The starting design is an antibody Fv modelled against a Transcription activator GCR1-like domain-containing protein from Mucorales.

Target: MSRSLISVTDVWREYSVGLAGKPSIKSMEEQYGADWGKVDNRTESRFFTRRLPLYKKIESLSNERGISCEEAAQFLEFRRVSDKLSINQMCKLVADNQI

Starting design: VH: EVKLEESGGGLVQPGGSMKLSCAASGFAFSLLSLDWVRQSPEKGLEWVAEIVKIYGEEAIHYAESVKGRFTVSRDDSKSSVYLQMNSLRAEDTGIYYCSGNYGDYWGQGTLVTVSA VL: QVVLTQSPGIMSASPGEKVTITCSASSSVKAFYWFQQKPGTSPKLWIYSASKLASGVPARFRGSGSGTSYSLTISRMEAEDAATYYCQQRYGGLTTFGGGTKLEIK

All structures and binding effects here are computed, not measured. Numbering runs sequentially along each chain; binder residues are marked VH or VL, and unmarked residues are the target's.

VH rests its first and third loops against a helix bearing Phe75, Phe78 and Val81, while its second loop meets Glu70 and Glu71. VL lies against Glu64 and Arg65, which form salt bridges with VL Lys52 and VH Asp104, respectively. Each round modifies the best design so far, called the reference.

## Round 1

VH Lys53→Arg, VH Asn101→Arg and VL Tyr33→Arg are made together. The lysine grazes Gln74, the asparagine lies against Phe75, and the tyrosine rests on Arg65 and hydrogen-bonds to its backbone.

With these substitutions, the Fv is predicted to grip the target worse, so the reference stands. No reliable pose emerges; three long cationic side chains may be hard to accommodate.

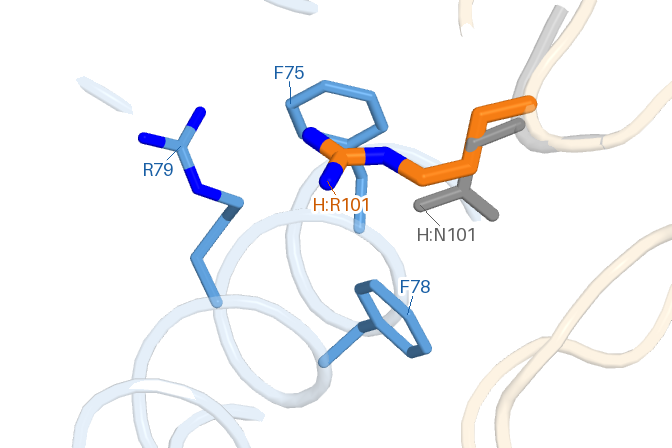
VH Asn101→Arg, overlaid on the reference pose near Phe75, Phe78 and Arg79, with the old side chain gray, the new one orange and target residues blue. Each close-up shows one of several predicted models, with close polar atoms joined by dashes; the description keeps to bonds found in a majority of the models.

## Round 2

VL Gly92→Asn alters a third-loop position that has no consistent target contact.

Of the two designs, the better predicted binder is the variant, which becomes the reference. VL Asn92 forms a backbone-to-backbone hydrogen bond with Gly66. Asparagine is less flexible than glycine and may hold the main chain in a suitable shape.

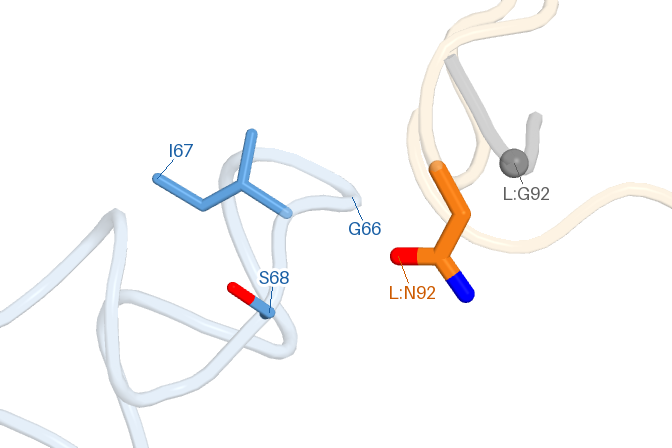
VL Gly92→Asn beside Gly66, Ile67 and Ser68.

## Round 3

VH Leu32→Ile reshapes a side chain touching Phe78, and VL Tyr33→Phe removes the hydroxyl from the ring on Arg65.

If both are made, the Fv is expected to bind about equally well, and the reference is kept. Both packing contacts persist, but the hydrogen bond to the Arg65 backbone disappears. That bond may contribute little, unless the isoleucine offsets its loss.

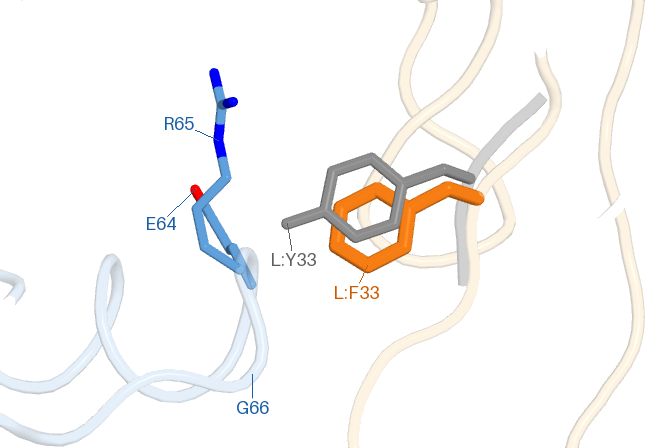
VL Tyr33→Phe beside Glu64, Arg65 and Gly66.

## Round 4

VH Asp104→Tyr and VL Tyr33→Ser replace two partners of Arg65: its salt-bridging carboxylate and the ring lying against it.

For this variant, predicted affinity declines sharply, and it is set aside. Its placement is uncertain. Tyrosine lacks the charge and serine the bulk, so Arg65 probably loses two kinds of support at once.

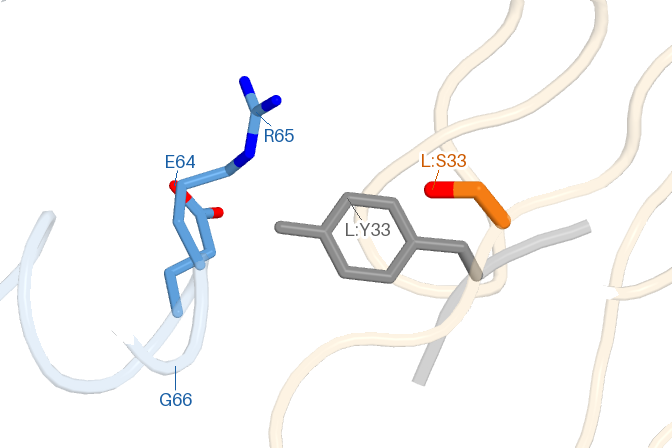
VL Tyr33→Ser near Glu64, Arg65 and Gly66.

## Round 5

VH Asn101→Tyr puts an aromatic ring where the third loop meets Phe75.

With this substitution, the modelled grip is far weaker, and the asparagine stays. No dependable pose is found. A ring might seem a natural partner for phenylalanine, but there is probably too little room.

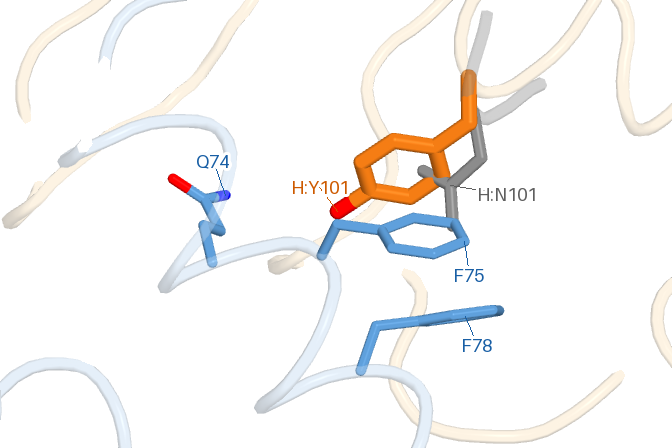
VH Asn101→Tyr near Gln74, Phe75 and Phe78.

## Round 6

VL Ala31→Trp and VL Tyr33→Trp enlarge two residues touching Arg65, while VL Tyr48→Thr shortens a framework residue that brushes Glu64 and Arg65.

Between reference and variant, the prediction strongly favors the reference. The variant's contacts cannot be assigned, though two bulky indoles could well crowd Arg65.

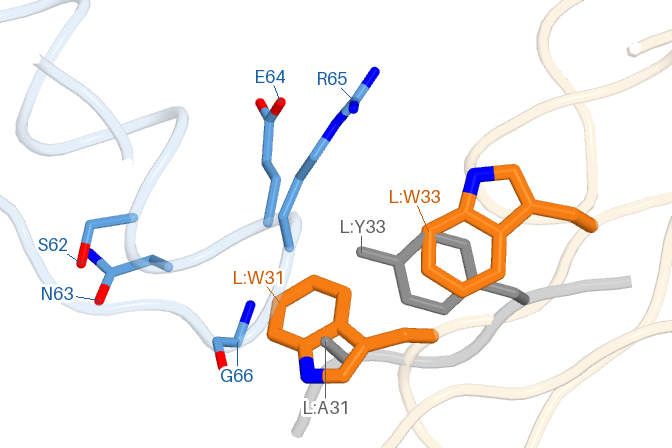
VL Ala31→Trp and VL Tyr33→Trp along the stretch from Ser62 to Gly66.

## Round 7

This round combines VH Ile54→Asp, VL Tyr33→Arg and VL Arg90→Asn. The isoleucine contacts Glu70, the tyrosine holds Arg65, and the arginine skims Arg65, Gly66 and Ile67.

If all three are made, binding is expected to be far worse, so none is kept. No clear pose results. Repulsion is plausible, since aspartate would approach Glu70 and the new arginine Arg65, but the effects cannot be separated.

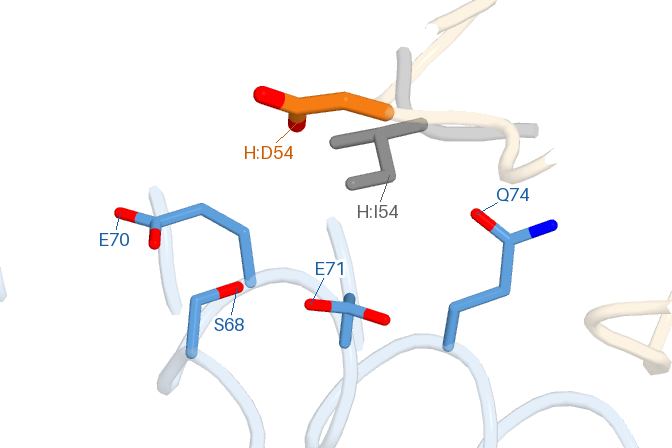
VH Ile54→Asp, overlaid on the reference pose near Glu70, Glu71 and Gln74.

## Round 8

VH Leu31→Arg changes a first-loop residue nestled against Glu77, Phe78 and Val81.

Computed affinity falls steeply, and the leucine is retained. The variant cannot be placed reliably. Although Glu77 offers an opposite charge, covering the two hydrophobic residues probably matters more.

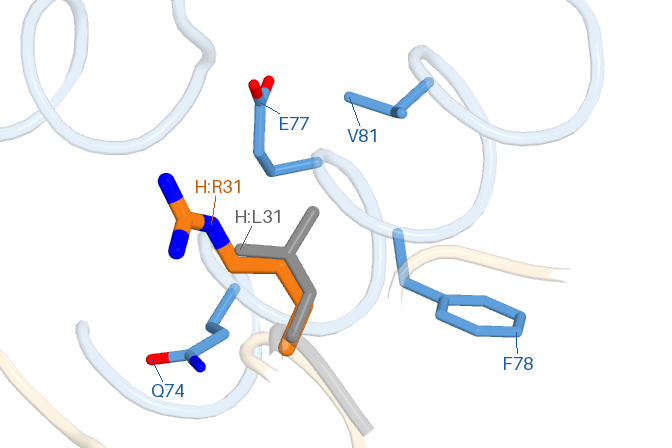
VH Leu31→Arg, overlaid on the reference pose near Glu77, Phe78 and Val81.

## Round 9

VH Ile54→Leu and VH Glu58→Leu both lie in the second loop. The isoleucine touches Glu70, whereas the glutamate makes no lasting contact.

With this pair, the Fv is predicted to grip better, and it becomes the reference. VH Leu54 spans Glu70, Glu71 and Gln74, while VH Leu58 still has no regular partner. Elsewhere, VH Leu31 gains packing against Gln74, and VH Tyr55 hydrogen-bonds to the Thr9 backbone. Leucine's branching may fit the helix better, and shedding a negative charge may also help on this acidic face.

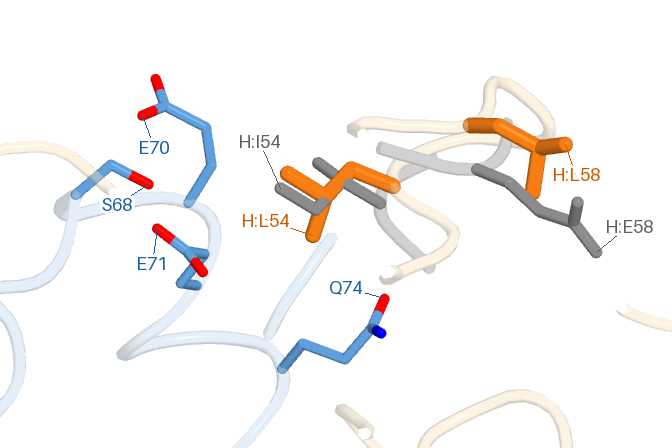
VH Ile54→Leu and VH Glu58→Leu, shown with Glu70, Glu71 and Gln74.

## Round 10

VH Lys53→Ile replaces a residue whose backbone now hydrogen-bonds to Gln74.

Of the two, the reference is by far the better predicted binder. The backbone bond survives and VH Ala28 gains contact with Val81, but VH Val52 parts from Glu71 and VH Phe27 from Ser82. These shifts hardly explain so large an effect; the lysine's charge may complement the acidic surface.

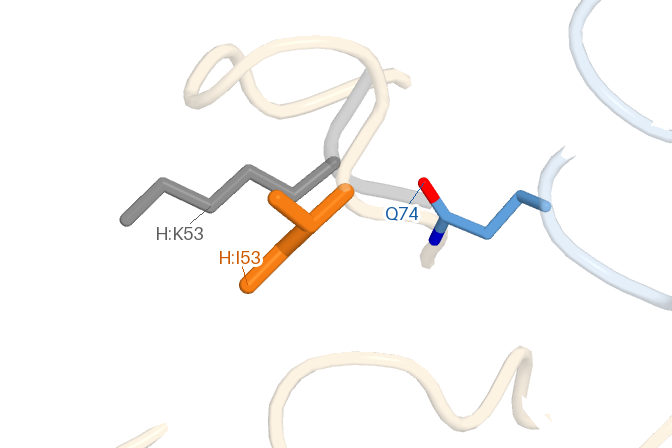
VH Lys53→Ile beside Gln74.

## Round 11

VH Leu54→Arg introduces a positive charge where leucine lies across Glu70, Glu71 and Gln74.

If it is made, the Fv is expected to bind far worse, so leucine remains. No convincing pose appears. Despite the neighboring acids, this position seems to depend on a compact nonpolar fit.

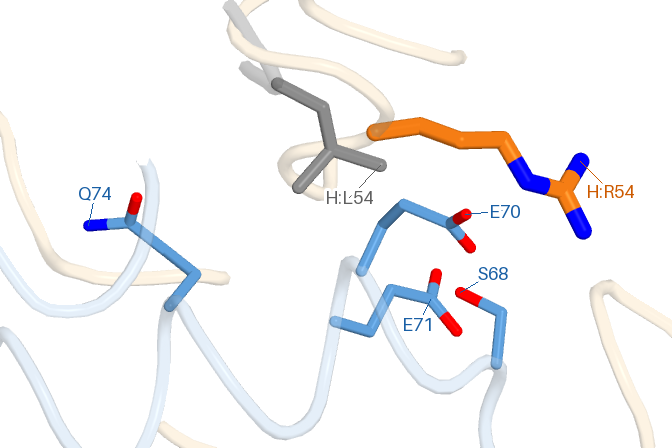
VH Leu54→Arg near Ser68, Glu70, Glu71 and Gln74.

## Round 12

VH Ala28→Pro accompanies VL Lys30→Arg and VL Tyr91→Asp. The alanine sits on Phe78, while the lysine only just reaches Asn63 and the tyrosine grazes Gly66.

Predicted affinity improves, and all three enter the reference. VL Arg30 hydrogen-bonds to Ser62 and Asn63 and to the backbones of Ser62 and Ile67, and it rests against Gly66. VH Pro28 covers Phe78 and Val81, while VL Asp91 remains marginal. Arginine's several hydrogen-bond donors and proline's nonpolar ring could both contribute, but neither is tested alone.

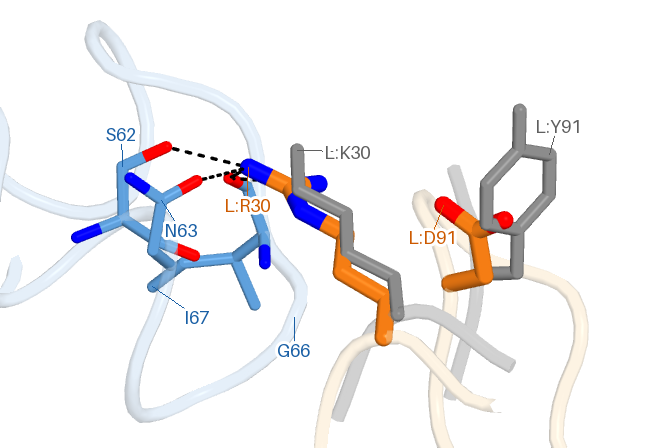
VL Lys30→Arg and VL Tyr91→Asp with Ser62, Asn63, Gly66 and Ile67.

## Round 13

VH Pro28→Leu replaces the ring on Phe78 and Val81, and VL Arg90→Asn shortens a side chain now lying against Gly66.

With these substitutions, the modelled grip weakens, and neither is adopted. VH Leu28 additionally reaches Ser82, and VL Asn90 hydrogen-bonds to the Arg65 and Gly66 backbones. However, VH Tyr102 loses its packing against Glu71, as does VL Tyr48 against Arg65. Those losses, or a looser loop without proline, may outweigh the gains.

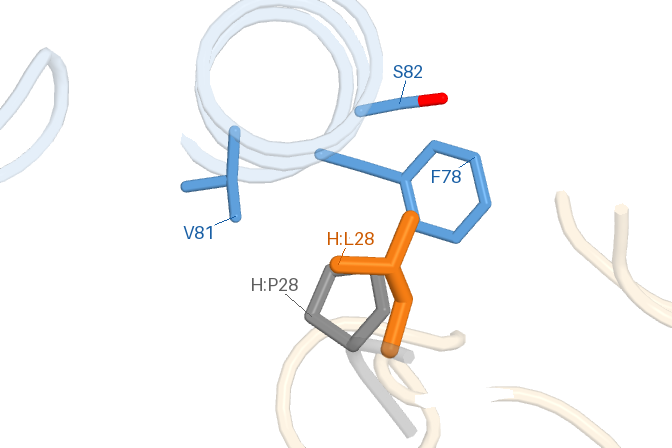
VH Pro28→Leu beside Phe78, Val81 and Ser82.

## Round 14

VH Phe27→Leu and VH Ser30→Leu alter the first loop, where the phenylalanine contacts Val81 and the serine brushes Gln74.

The reference is predicted to be much the better binder of the two. The variant has no well-defined pose; losing the ring or adding bulk might distort the loop.

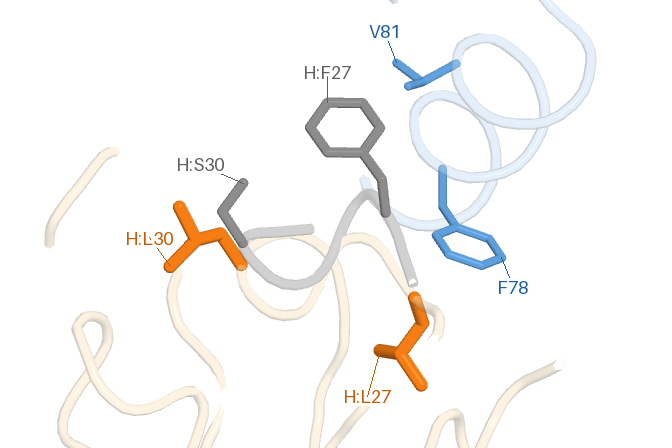
VH Phe27→Leu and VH Ser30→Leu with Phe78 and Val81.

## Round 15

VH Asn101→Arg, now made alone, replaces the residue against Phe75.

If it is made, binding is expected to be far weaker, and the reference stands. The arginine forms a salt bridge with Glu71, VH Glu50 no longer lies near that like charge, and VH Tyr102 gains contact with Arg65. Yet this position's Phe75 contact vanishes, along with hydrogen bonds from VH Tyr102 to Glu71 and from VH Tyr55 to the Thr9 backbone. As with tyrosine, a large side chain seems not to fit beside Phe75.

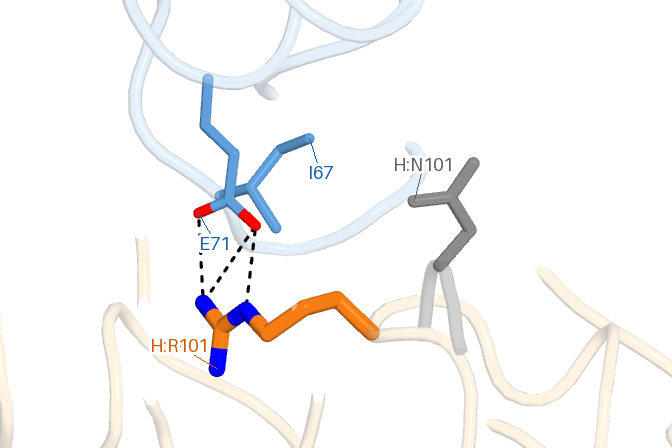
VH Asn101→Arg near Ile67 and Glu71, with the reference overlaid on the variant's pose.

## Round 16

VH Leu54→Thr shrinks the residue spanning Glu70, Glu71 and Gln74, and VL Asp91→Leu changes one that scarcely meets Gly66.

Computed affinity drops greatly, and the pair is discarded. The pose is unresolved. Threonine may be too short and polar to replace leucine, although the VL substitution could share responsibility.

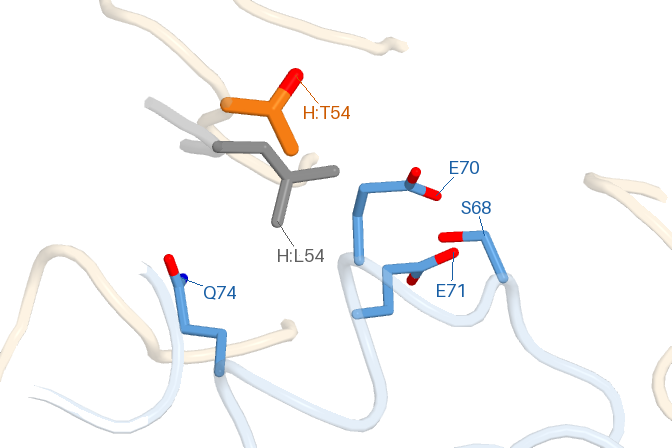
VH Leu54→Thr, overlaid on the reference pose near Glu70, Glu71 and Gln74.

## The resulting design

The best design is that of round 12, predicted to bind far better than the start. It carries VH Ala28→Pro, VH Ile54→Leu, VH Glu58→Leu, VL Lys30→Arg, VL Tyr91→Asp and VL Gly92→Asn.

Final design: VH: EVKLEESGGGLVQPGGSMKLSCAASGFPFSLLSLDWVRQSPEKGLEWVAEIVKLYGELAIHYAESVKGRFTVSRDDSKSSVYLQMNSLRAEDTGIYYCSGNYGDYWGQGTLVTVSA VL: QVVLTQSPGIMSASPGEKVTITCSASSSVRAFYWFQQKPGTSPKLWIYSASKLASGVPARFRGSGSGTSYSLTISRMEAEDAATYYCQQRDNGLTTFGGGTKLEIK

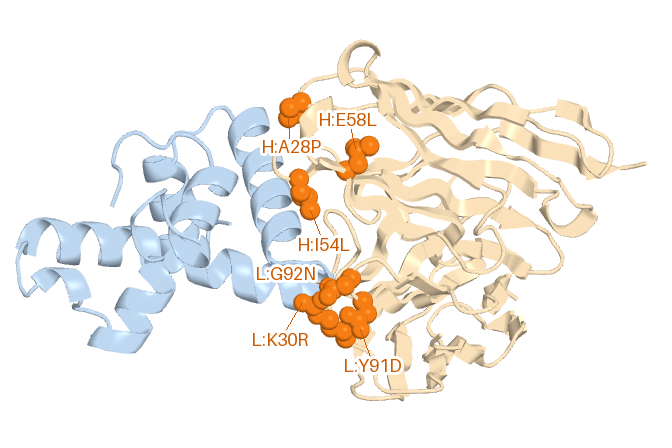
The final complex, with the target pale blue, the binder pale orange and the substituted side chains as orange spheres.

The predictions favor hydrophobic cover for Phe78 and Val81, supplied chiefly by VH Phe27, VH Pro28, VH Leu31 and VH Leu32. Beside Phe75 they favor the compact VH Asn101, with VH Tyr102 hydrogen-bonding to Glu71. Near Glu70 and Gln74 they prefer VH Lys53 followed by the nonpolar VH Leu54.

Around Arg65, the favored arrangement keeps the acidic VH Asp104 and the ring of VL Tyr33, for which phenylalanine appears acceptable. VL Lys52 pairs with Glu64, while VL Arg30 and the backbone of VL Asn92 supply hydrogen bonds along Ser62 to Ile67.

The predictions argue against enlarging VH Asn101, replacing VH Lys53 with isoleucine and, less certainly, stripping or crowding the surroundings of Arg65. They also disfavor arginine in place of VH Leu31 or VH Leu54: a nearby glutamate is not reason enough to trade good packing for a charge.